# Design review of a minibinder for a Micrococcales helix-turn-helix protein

The target was a helix-turn-helix domain-containing protein from Micrococcales.

Target sequence: MATIAPWTPDHDTQLAALHAQGLSVRHIAERMGMTKTRVADRARKAGLRWDRAQTAAATRAVVIDAKARRALLEHKLLDDAERLRAQMWEPHEYIDHGGKDYIEVRWQQDEPTPTDKLKLMSAATQAIDRSLKIAQHDSDGGTHEALSMLQRLADAIGVPEPGSVA

Starting binder sequence: SKKKIIRKARFFIRTLERMIKVMERQVERMEKKKKKKKGGKKKKRSLKYKIKKNKLVIRILKSFVEQFESLLEELDEEE

Folding the sequences together gives this model.
């Protein structure tokens, strides 16, 4: 009975924001990592209702879900680019099959070779390009959840906030 | 070769810098639209969100440029 995580005020803010975007209880639950029952119960307590009198609302929810998925992909591609960038400065294990007997040799360097760093740069740049193309296509660019993911990425890589003084 | 790696790395850095410039121009245009649409409350909120998102992405990309430039500095240290 005490096995579920407590519901926080931040969750209430997230719930209200997703409801305002027109997402169904199911999609909100998926995004928040909660059960549908928990989300529905909490929304009821917060006075949030879904108007089911309009078929257009159901159709909009499907369209919004696809757009939200693309917005999340946009941010995941930037996260992938950061993971690739980080590997440029992390230890790498190398494997070679030596000589005439194809004996496996393993060794580790503190950082990748310059050639492998370039490959990581290329992959990261391609992920960034793909991310920006998705953002440009949708023009809306995302949801509260997607913006929160971007902010966490920026914090992880040490990007200062606007107006932050160094 | 080292020269080839430097050339390709510079190409990727310049590509990111062009993306940043395009996004900075988009932010400028959106900020001008936001000022002109004083009565359009819902459209102002949408623009505010888009501006904040683009500014955040610009900062992320600038950080990538700095990290990629570190490779160039490593290779240029031929002392």
């Amino acid at each position: 009975m005490a096995t579920i995580a407590p519901w926080t005020p931040d969750h209430d803010t997230q719930l209200a924001a997703l409801h305002a975007q027109g997402l169904s209880v199911r999609h909100i639950a998926e995004r928040m990592g909660m059960t549908k029952t928990r989300v529905a119960d909490r929304a009821r307590k917060a006075g949030l209702r879904w108007d089911r009198a309009q078929t257009a609302a159901a159709t909009r929810a499907v369209v919004i879900d696809a757009k939200a998925r693309r917005a999340l992909l946009e941010h995941k591609l930037l996260d992938d680019a950061e993971r690739l960038r980080a590997q440029m400065w992390e230890p790498h294990e190398y494997i070679d099959h030596g000589g005439k007997d194809y004996i496996e040799v393993r060794w580790q360097q503190d950082e990748p070779t310059p050639t492998d760093k370039l490959k990581l740069m290329s992959a990261a740049t391609q992920a960034i390009d793909r991310s920006l193309k998705i953002a440009q296509h949708d023009s809306d660019g995302g949801t509260h959840e997607a913006l929160s993911m971007l902010q966490r990425l920026a914090d992880a890589i040490g990007v200062p906030e606007p107006g932050s003084v160094a | 070769s080292k020269k080839k790696i430097i050339r390709k790395a510079r190409f990727f850095i310049r590509t990111l810098e062009r993306m940043i410039k395009v996004m900075e121009r988009q932010v400028e245009r959106m900020e001008k639209k936001k000022k002109k649409k004083k009565g359009g409350k819902k459209k102002k909120r949408s623009l505010k969100y888009k501006i904040k998102k683009n500014k955040l992405v610009i900062r992320i990309l600038k950080s990538f440029v700095e990290q990629f430039e570190s490779l160039l500095e490593e290779l240029d240290e031929e002392e």

All structures and binding effects described here were predicted by a model, and none is an experimental result.

Mutant 1. K8M+L16N had a strongly negative predicted effect relative to the starting binder, which remained the baseline. In the binder's first helix, Lys8 had rested against target Leu118 and Leu16 against target Ile128. The mutant could not be placed reliably on the target. A polar asparagine facing isoleucine was a plausible cause, but the two mutations were not separated.

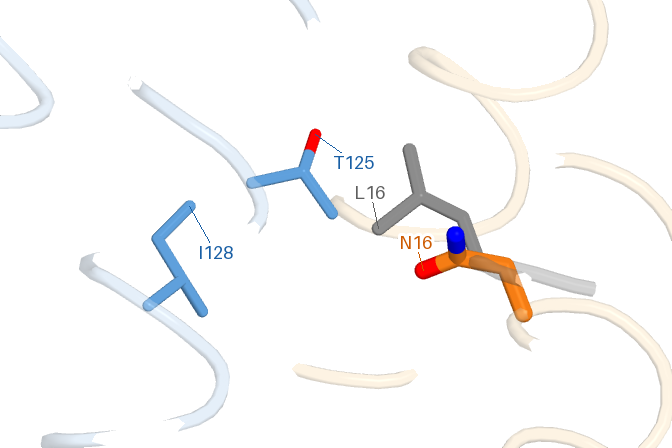
L16N is shown near target Thr125 and Ile128, with the old side chain in gray, the new one in orange and target residues in blue. Each close-up shows one of several predicted models, with close polar atoms joined by dashes; the text counts only contacts that most of the models share.

Mutant 2. L61Y was expected to help and became the baseline. In the binder's second helix, Leu61 had touched target Ile128, whereas tyrosine reached Thr125 as well. The binder repositioned, its Phe64 gaining target Thr125 and Ile157 and its Gln67 losing a hydrogen bond to target Trp89. The broader ring probably covered this patch better, though the rearrangement may also have contributed.

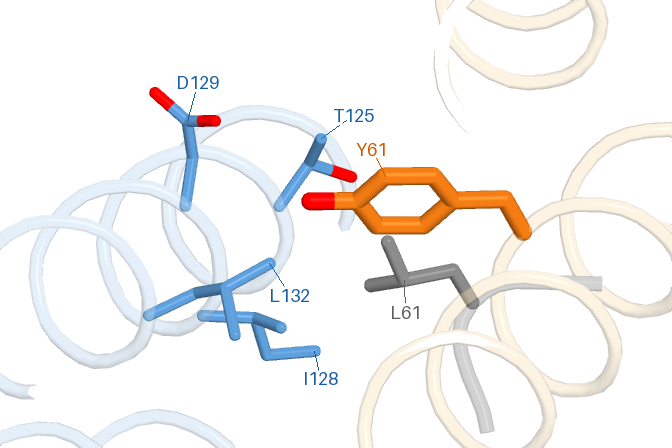
L61Y is shown with target Thr125, Ile128, Asp129 and Leu132.

Mutant 3. F68M+L75A was expected to hurt badly and was dropped. Late in the second helix, binder Phe68 had covered target Leu118 and Met121, and binder Leu75 had met target Pro114. No dependable binding arrangement emerged. Both mutations trimmed nonpolar side chains, but neither could be blamed individually.

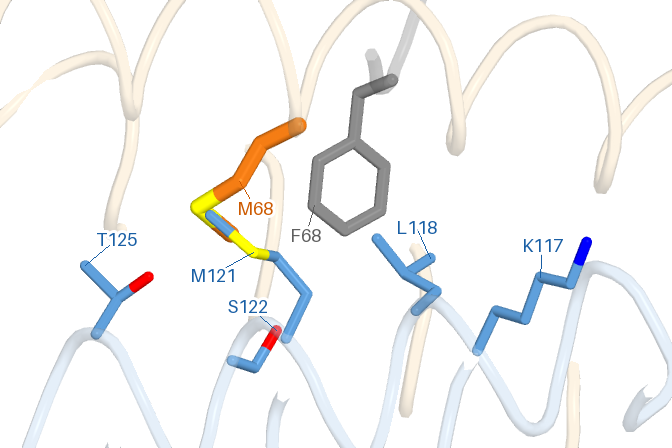
F68M is shown with target Lys117, Leu118, Met121, Ser122 and Thr125.

Mutant 4. For I60L, the predicted effect was strongly negative, so the baseline stood. Ile60, in the binder's second helix, lay against target Leu153, Ala154 and Ile157. Leucine kept those neighbors and added Ile128, so the contacts did not explain the result. The site may have been sensitive to where the side chain branched.

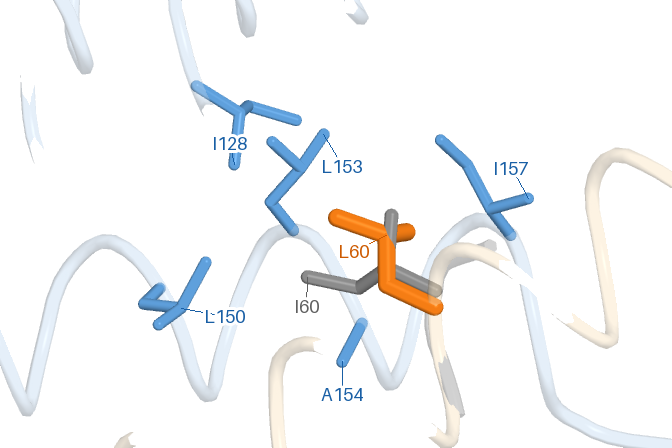
I60L is shown with target Ile128, Leu150, Leu153, Ala154 and Ile157.

Mutant 5. I5Y made no appreciable predicted difference and was not adopted. Near the start of the binder's first helix, Ile5 had only grazed target Thr115 and Leu118. Tyrosine lay against Thr115 and Lys119, apparently an even trade at the edge of the interface.

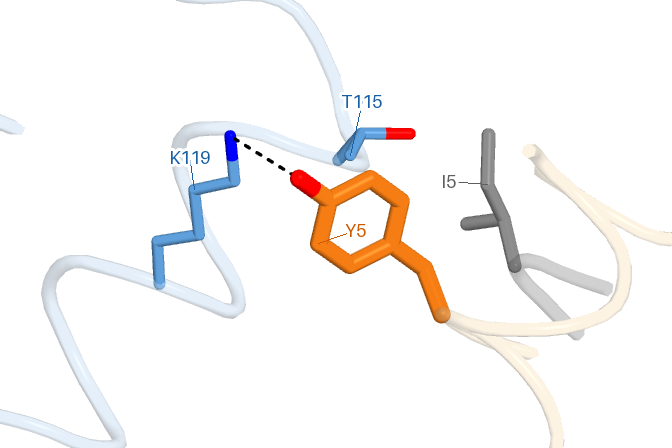
I5Y is shown with target Thr115 and Lys119.

Mutant 6. Q67Y had a large negative predicted effect and was set aside. Binder Gln67, in the second helix, had contacted target Met121, and with tyrosine the model found no convincing complex. The bulkier ring may have been hard to accommodate among the surrounding side chains.

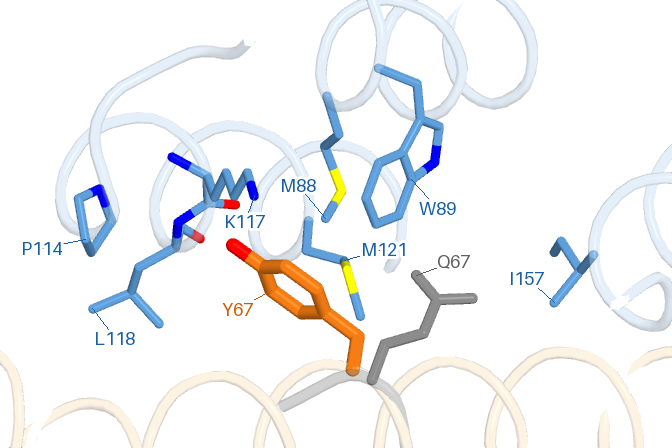
Q67Y, laid onto the earlier design's pose, is shown with target Met88, Trp89, Pro114, Lys117, Leu118, Met121 and Ile157.

Mutant 7. The predicted effect of F68N was positive, making this mutant the baseline. Binder Asn68 kept the phenylalanine's contact with target Met121 but gave up Leu118. Elsewhere, binder Arg59 formed a salt bridge with target Asp155, and binder Phe64 exchanged target Thr125 and Ile128 for Ala124. A small polar residue may have let the helix settle better. The ring was evidently dispensable, so its loss alone was unlikely to explain mutant 3.

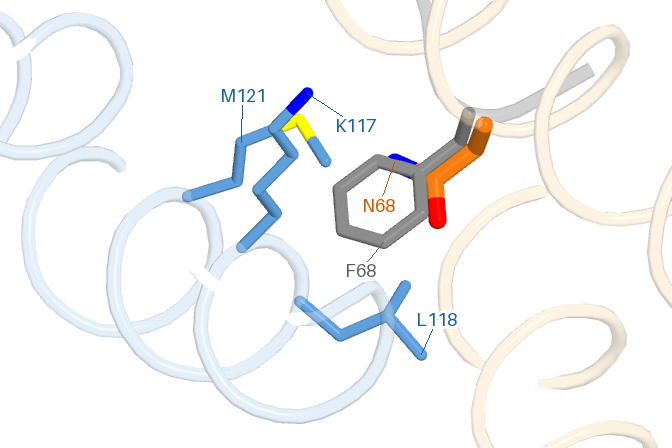
F68N is shown with target Lys117, Leu118 and Met121.

Mutant 8. F64S was expected to hurt severely and was not kept. From the binder's second helix, Phe64 had bridged target Met121, Ala124 and Ile157. With serine, the binder had no well-defined position on the target. A small hydroxyl-bearing side chain presumably could not fill this nonpolar site.

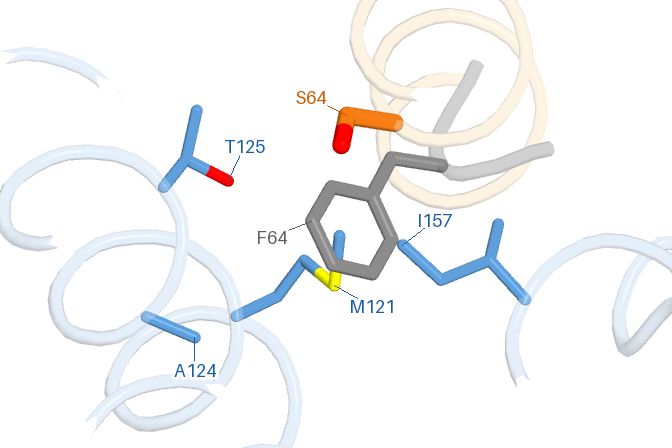
F64S is shown with target Met121, Ala124, Thr125 and Ile157.

Mutant 9. K50R was predicted to be roughly neutral, leaving the baseline unchanged. Binder Lys50, in the second helix, had touched Gly141 in a target loop and hydrogen-bonded to the backbone of Ser139. Arginine kept both and also bonded to the backbone of target Asp138, but binder Tyr49 lost its hold on target Gly141, Gly142 and Thr143. The gain and loss may have canceled.

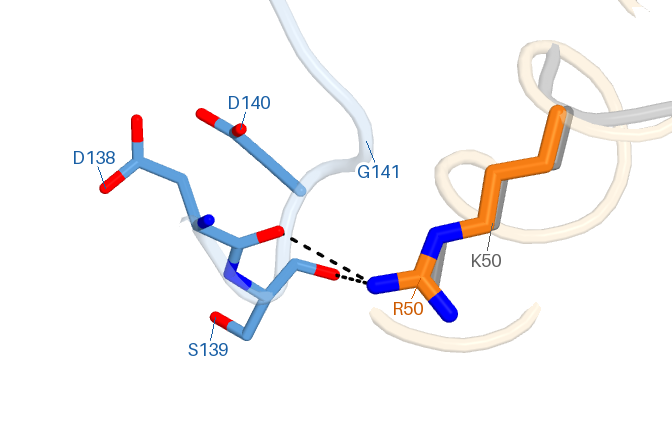
K50R is shown with target Asp138, Ser139, Asp140 and Gly141.

Mutant 10. With M19L+Y61Q, the predicted effect was sharply negative, and neither mutation was retained. Binder Met19, in the first helix, had contacted target Thr125 and Asp129, while binder Tyr61 covered Thr125 and Ile128. The modelled placement became unreliable. Losing the ring introduced in mutant 2 was a reasonable explanation, but the shorter residue at position 19 could also have mattered.

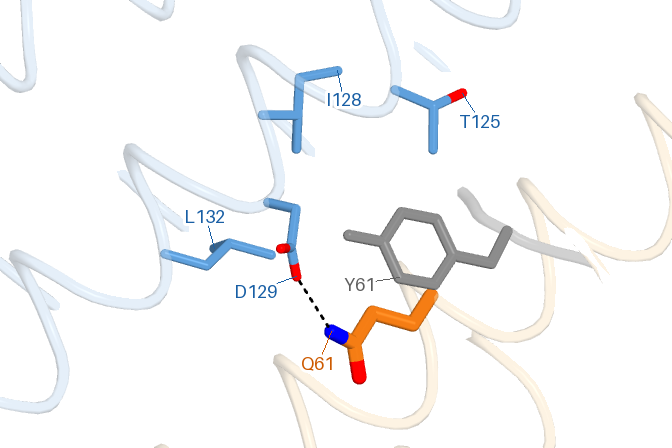
Y61Q is shown with target Thr125, Ile128, Asp129 and Leu132.

Mutant 11. R59Y was expected neither to help nor to hurt, and the baseline stayed. In the binder's second helix, the salt bridge from Arg59 to target Asp155 gave way to a tyrosine lying against target Ala154 and Gly158. Surface contact seemed able to stand in for the charge pair.

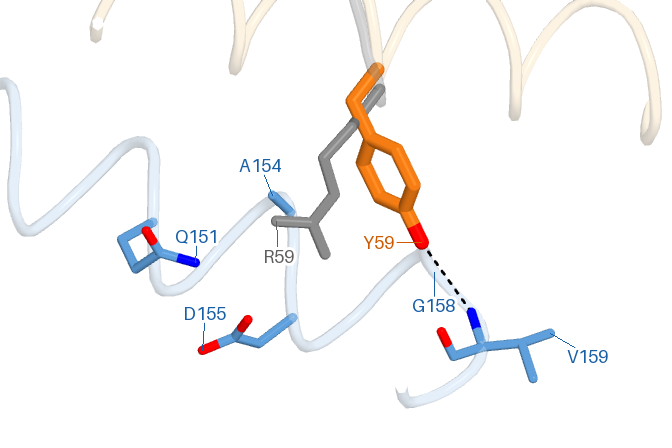
R59Y is shown with target Gln151, Ala154, Asp155, Gly158 and Val159.

Mutant 12. M19I was expected to hurt and was discarded. Binder Met19 had reached target Thr125 and Asp129, whereas isoleucine made no consistent contact. New interactions elsewhere, including binder Leu75 with target Pro114, did not compensate. Methionine's long, unbranched chain probably supplied reach that isoleucine lacked.

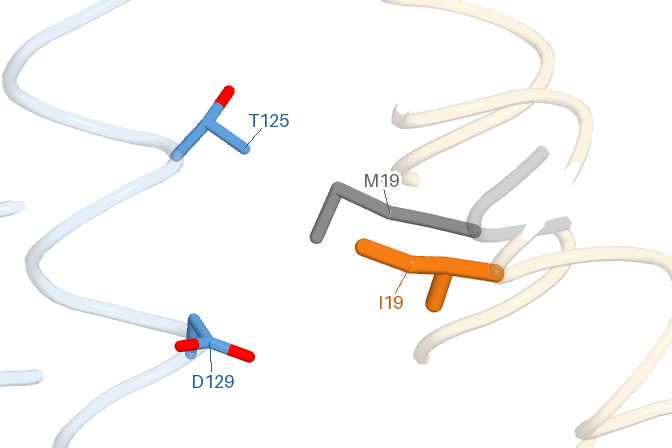
M19I is shown with target Thr125 and Asp129.

Mutant 13. Q67Y, now on the baseline containing Asn68, had a positive predicted effect and was carried forward. Binder Gln67 had only brushed target Met88, Trp89, Met121 and Ile157, while tyrosine settled against Trp89 and Met121, good partners for an aromatic ring. Binder Tyr49 and Lys53 also rearranged their hydrogen bonds around target Thr143 and His144. This mutant differed from mutant 6 only by F68N, suggesting that removing the neighboring ring had made room for tyrosine.

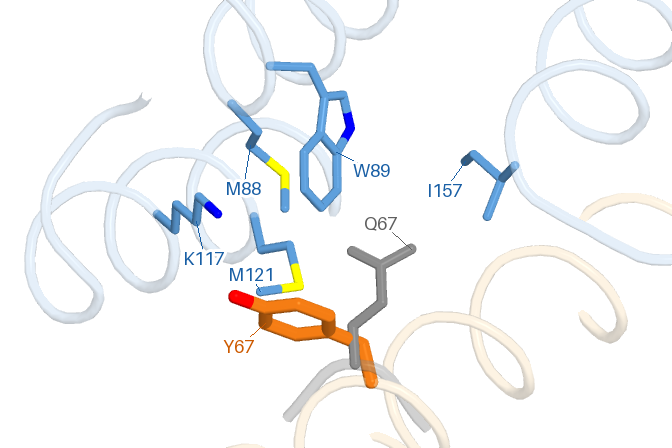
Q67Y is shown with target Met88, Trp89, Lys117, Met121 and Ile157.

Mutant 14. F64L carried a large negative predicted effect and was rejected. Binder Phe64 had spanned target Met121 and Ile157, but leucine met Thr125 and Ile128 instead. The binder moved, and its Phe12 lost target Leu118, Met121 and Ser122. Together with the serine result, this suggested that position 64 needed the size and shape of a ring as well as hydrophobicity.

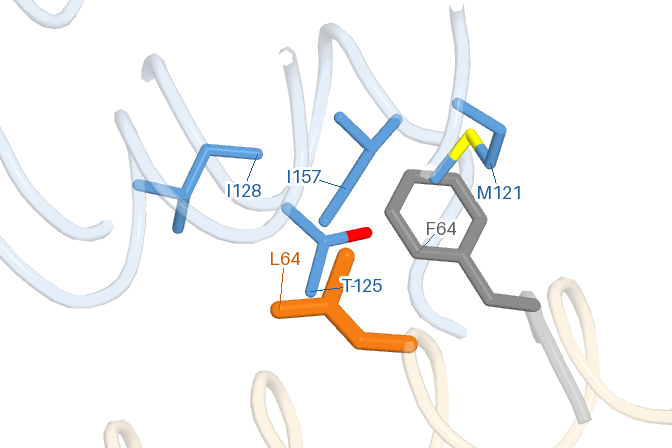
F64L is shown with target Met121, Thr125, Ile128 and Ile157.

Mutant 15. The predicted effect of K53L was negative, so lysine stayed. From the binder's second helix, Lys53 had formed a salt bridge with target Glu74 and hydrogen bonds to the backbone of target Gly141 and Thr143, while its stem lay along Ala146, Leu147 and Leu150. Leucine touched only target Leu132 and Leu147. It could not replace the charged tip, which likely explained the loss.

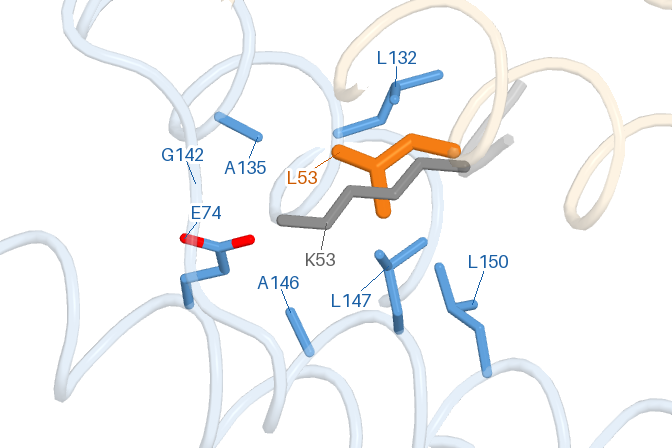
K53L is shown with target Glu74, Leu132, Ala135, Gly142, Ala146, Leu147 and Leu150.

Mutant 16. I5Y+E74K was expected to help, and the pair entered the baseline. Binder position 5 moved from target Thr115 to Pro114 while keeping Leu118, and binder Tyr67 gained a hydrogen bond to target Lys117. The binder's own residue 74, late in the second helix, had no persistent target contact as either glutamate or lysine. I5Y alone had been neutral on an earlier baseline, so the benefit could have come from the charge reversal, from tyrosine in its new setting, or from both.

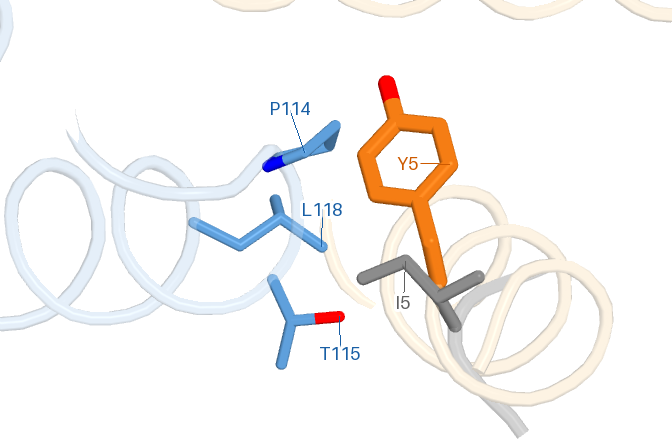
I5Y is shown with target Pro114, Thr115 and Leu118.

Mutant 17. K53L, applied to the updated baseline, was expected to hurt and was left out. Binder Leu53 again met target Leu132 and Leu147, forfeiting the salt bridge to target Glu74 and the backbone bonds to Gly141 and Thr143. Binder Ile60 also lost target Ile128. The repeat supported the inference that lysine's polar interactions mattered.

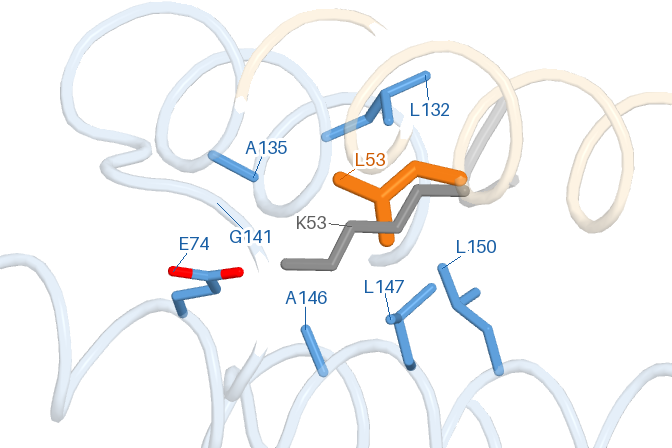
K53L is shown with target Glu74, Leu132, Ala135, Gly141, Ala146, Leu147 and Leu150.

The best design was mutant 16, which carried I5Y+L61Y+Q67Y+F68N+E74K. Its predicted binding was far better than that of the starting binder, and its interface was modelled with confidence.

Final binder sequence: SKKKYIRKARFFIRTLERMIKVMERQVERMEKKKKKKKGGKKKKRSLKYKIKKNKLVIRIYKSFVEYNESLLEKLDEEE

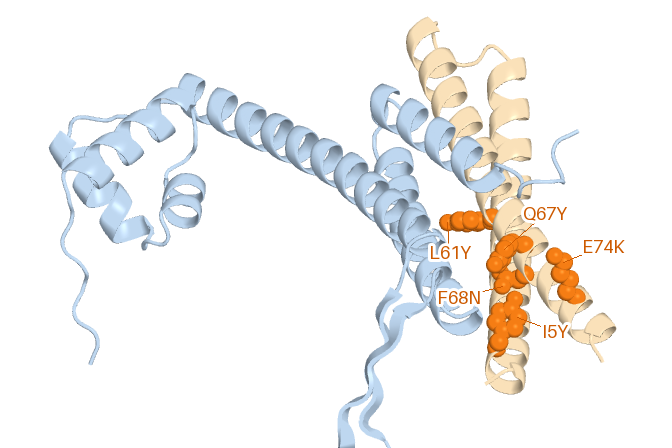
The final complex is shown with the target in pale blue, the binder in pale orange and the side chains that differ from the start as orange spheres.

The predictions favored a binder whose second helix laid well-fitted nonpolar side chains along the target's helices. They preferred isoleucine at binder position 60 against target Leu153, Ala154 and Ile157, tyrosine at 61 against Thr125 and Ile128, and phenylalanine at 64 between Met121 and Ile157. Tyrosine at 67 suited target Trp89 and Met121 when the binder had the small Asn68 beside it. The main polar anchor appeared to be binder Lys53, which joined target Glu74 to the loop backbone at Gly141 and Thr143.

In the binder's first helix, the predictions favored the long Met19 reaching target Asp129. Binder Phe12 covered target Leu118, Met121 and Ser122, although it was never varied. Binder positions 5, 50 and 59 tolerated the alternatives tried. The models argued against leucine at 53 or 60, isoleucine at 19, smaller side chains at 64, and tyrosine at 67 next to phenylalanine at 68.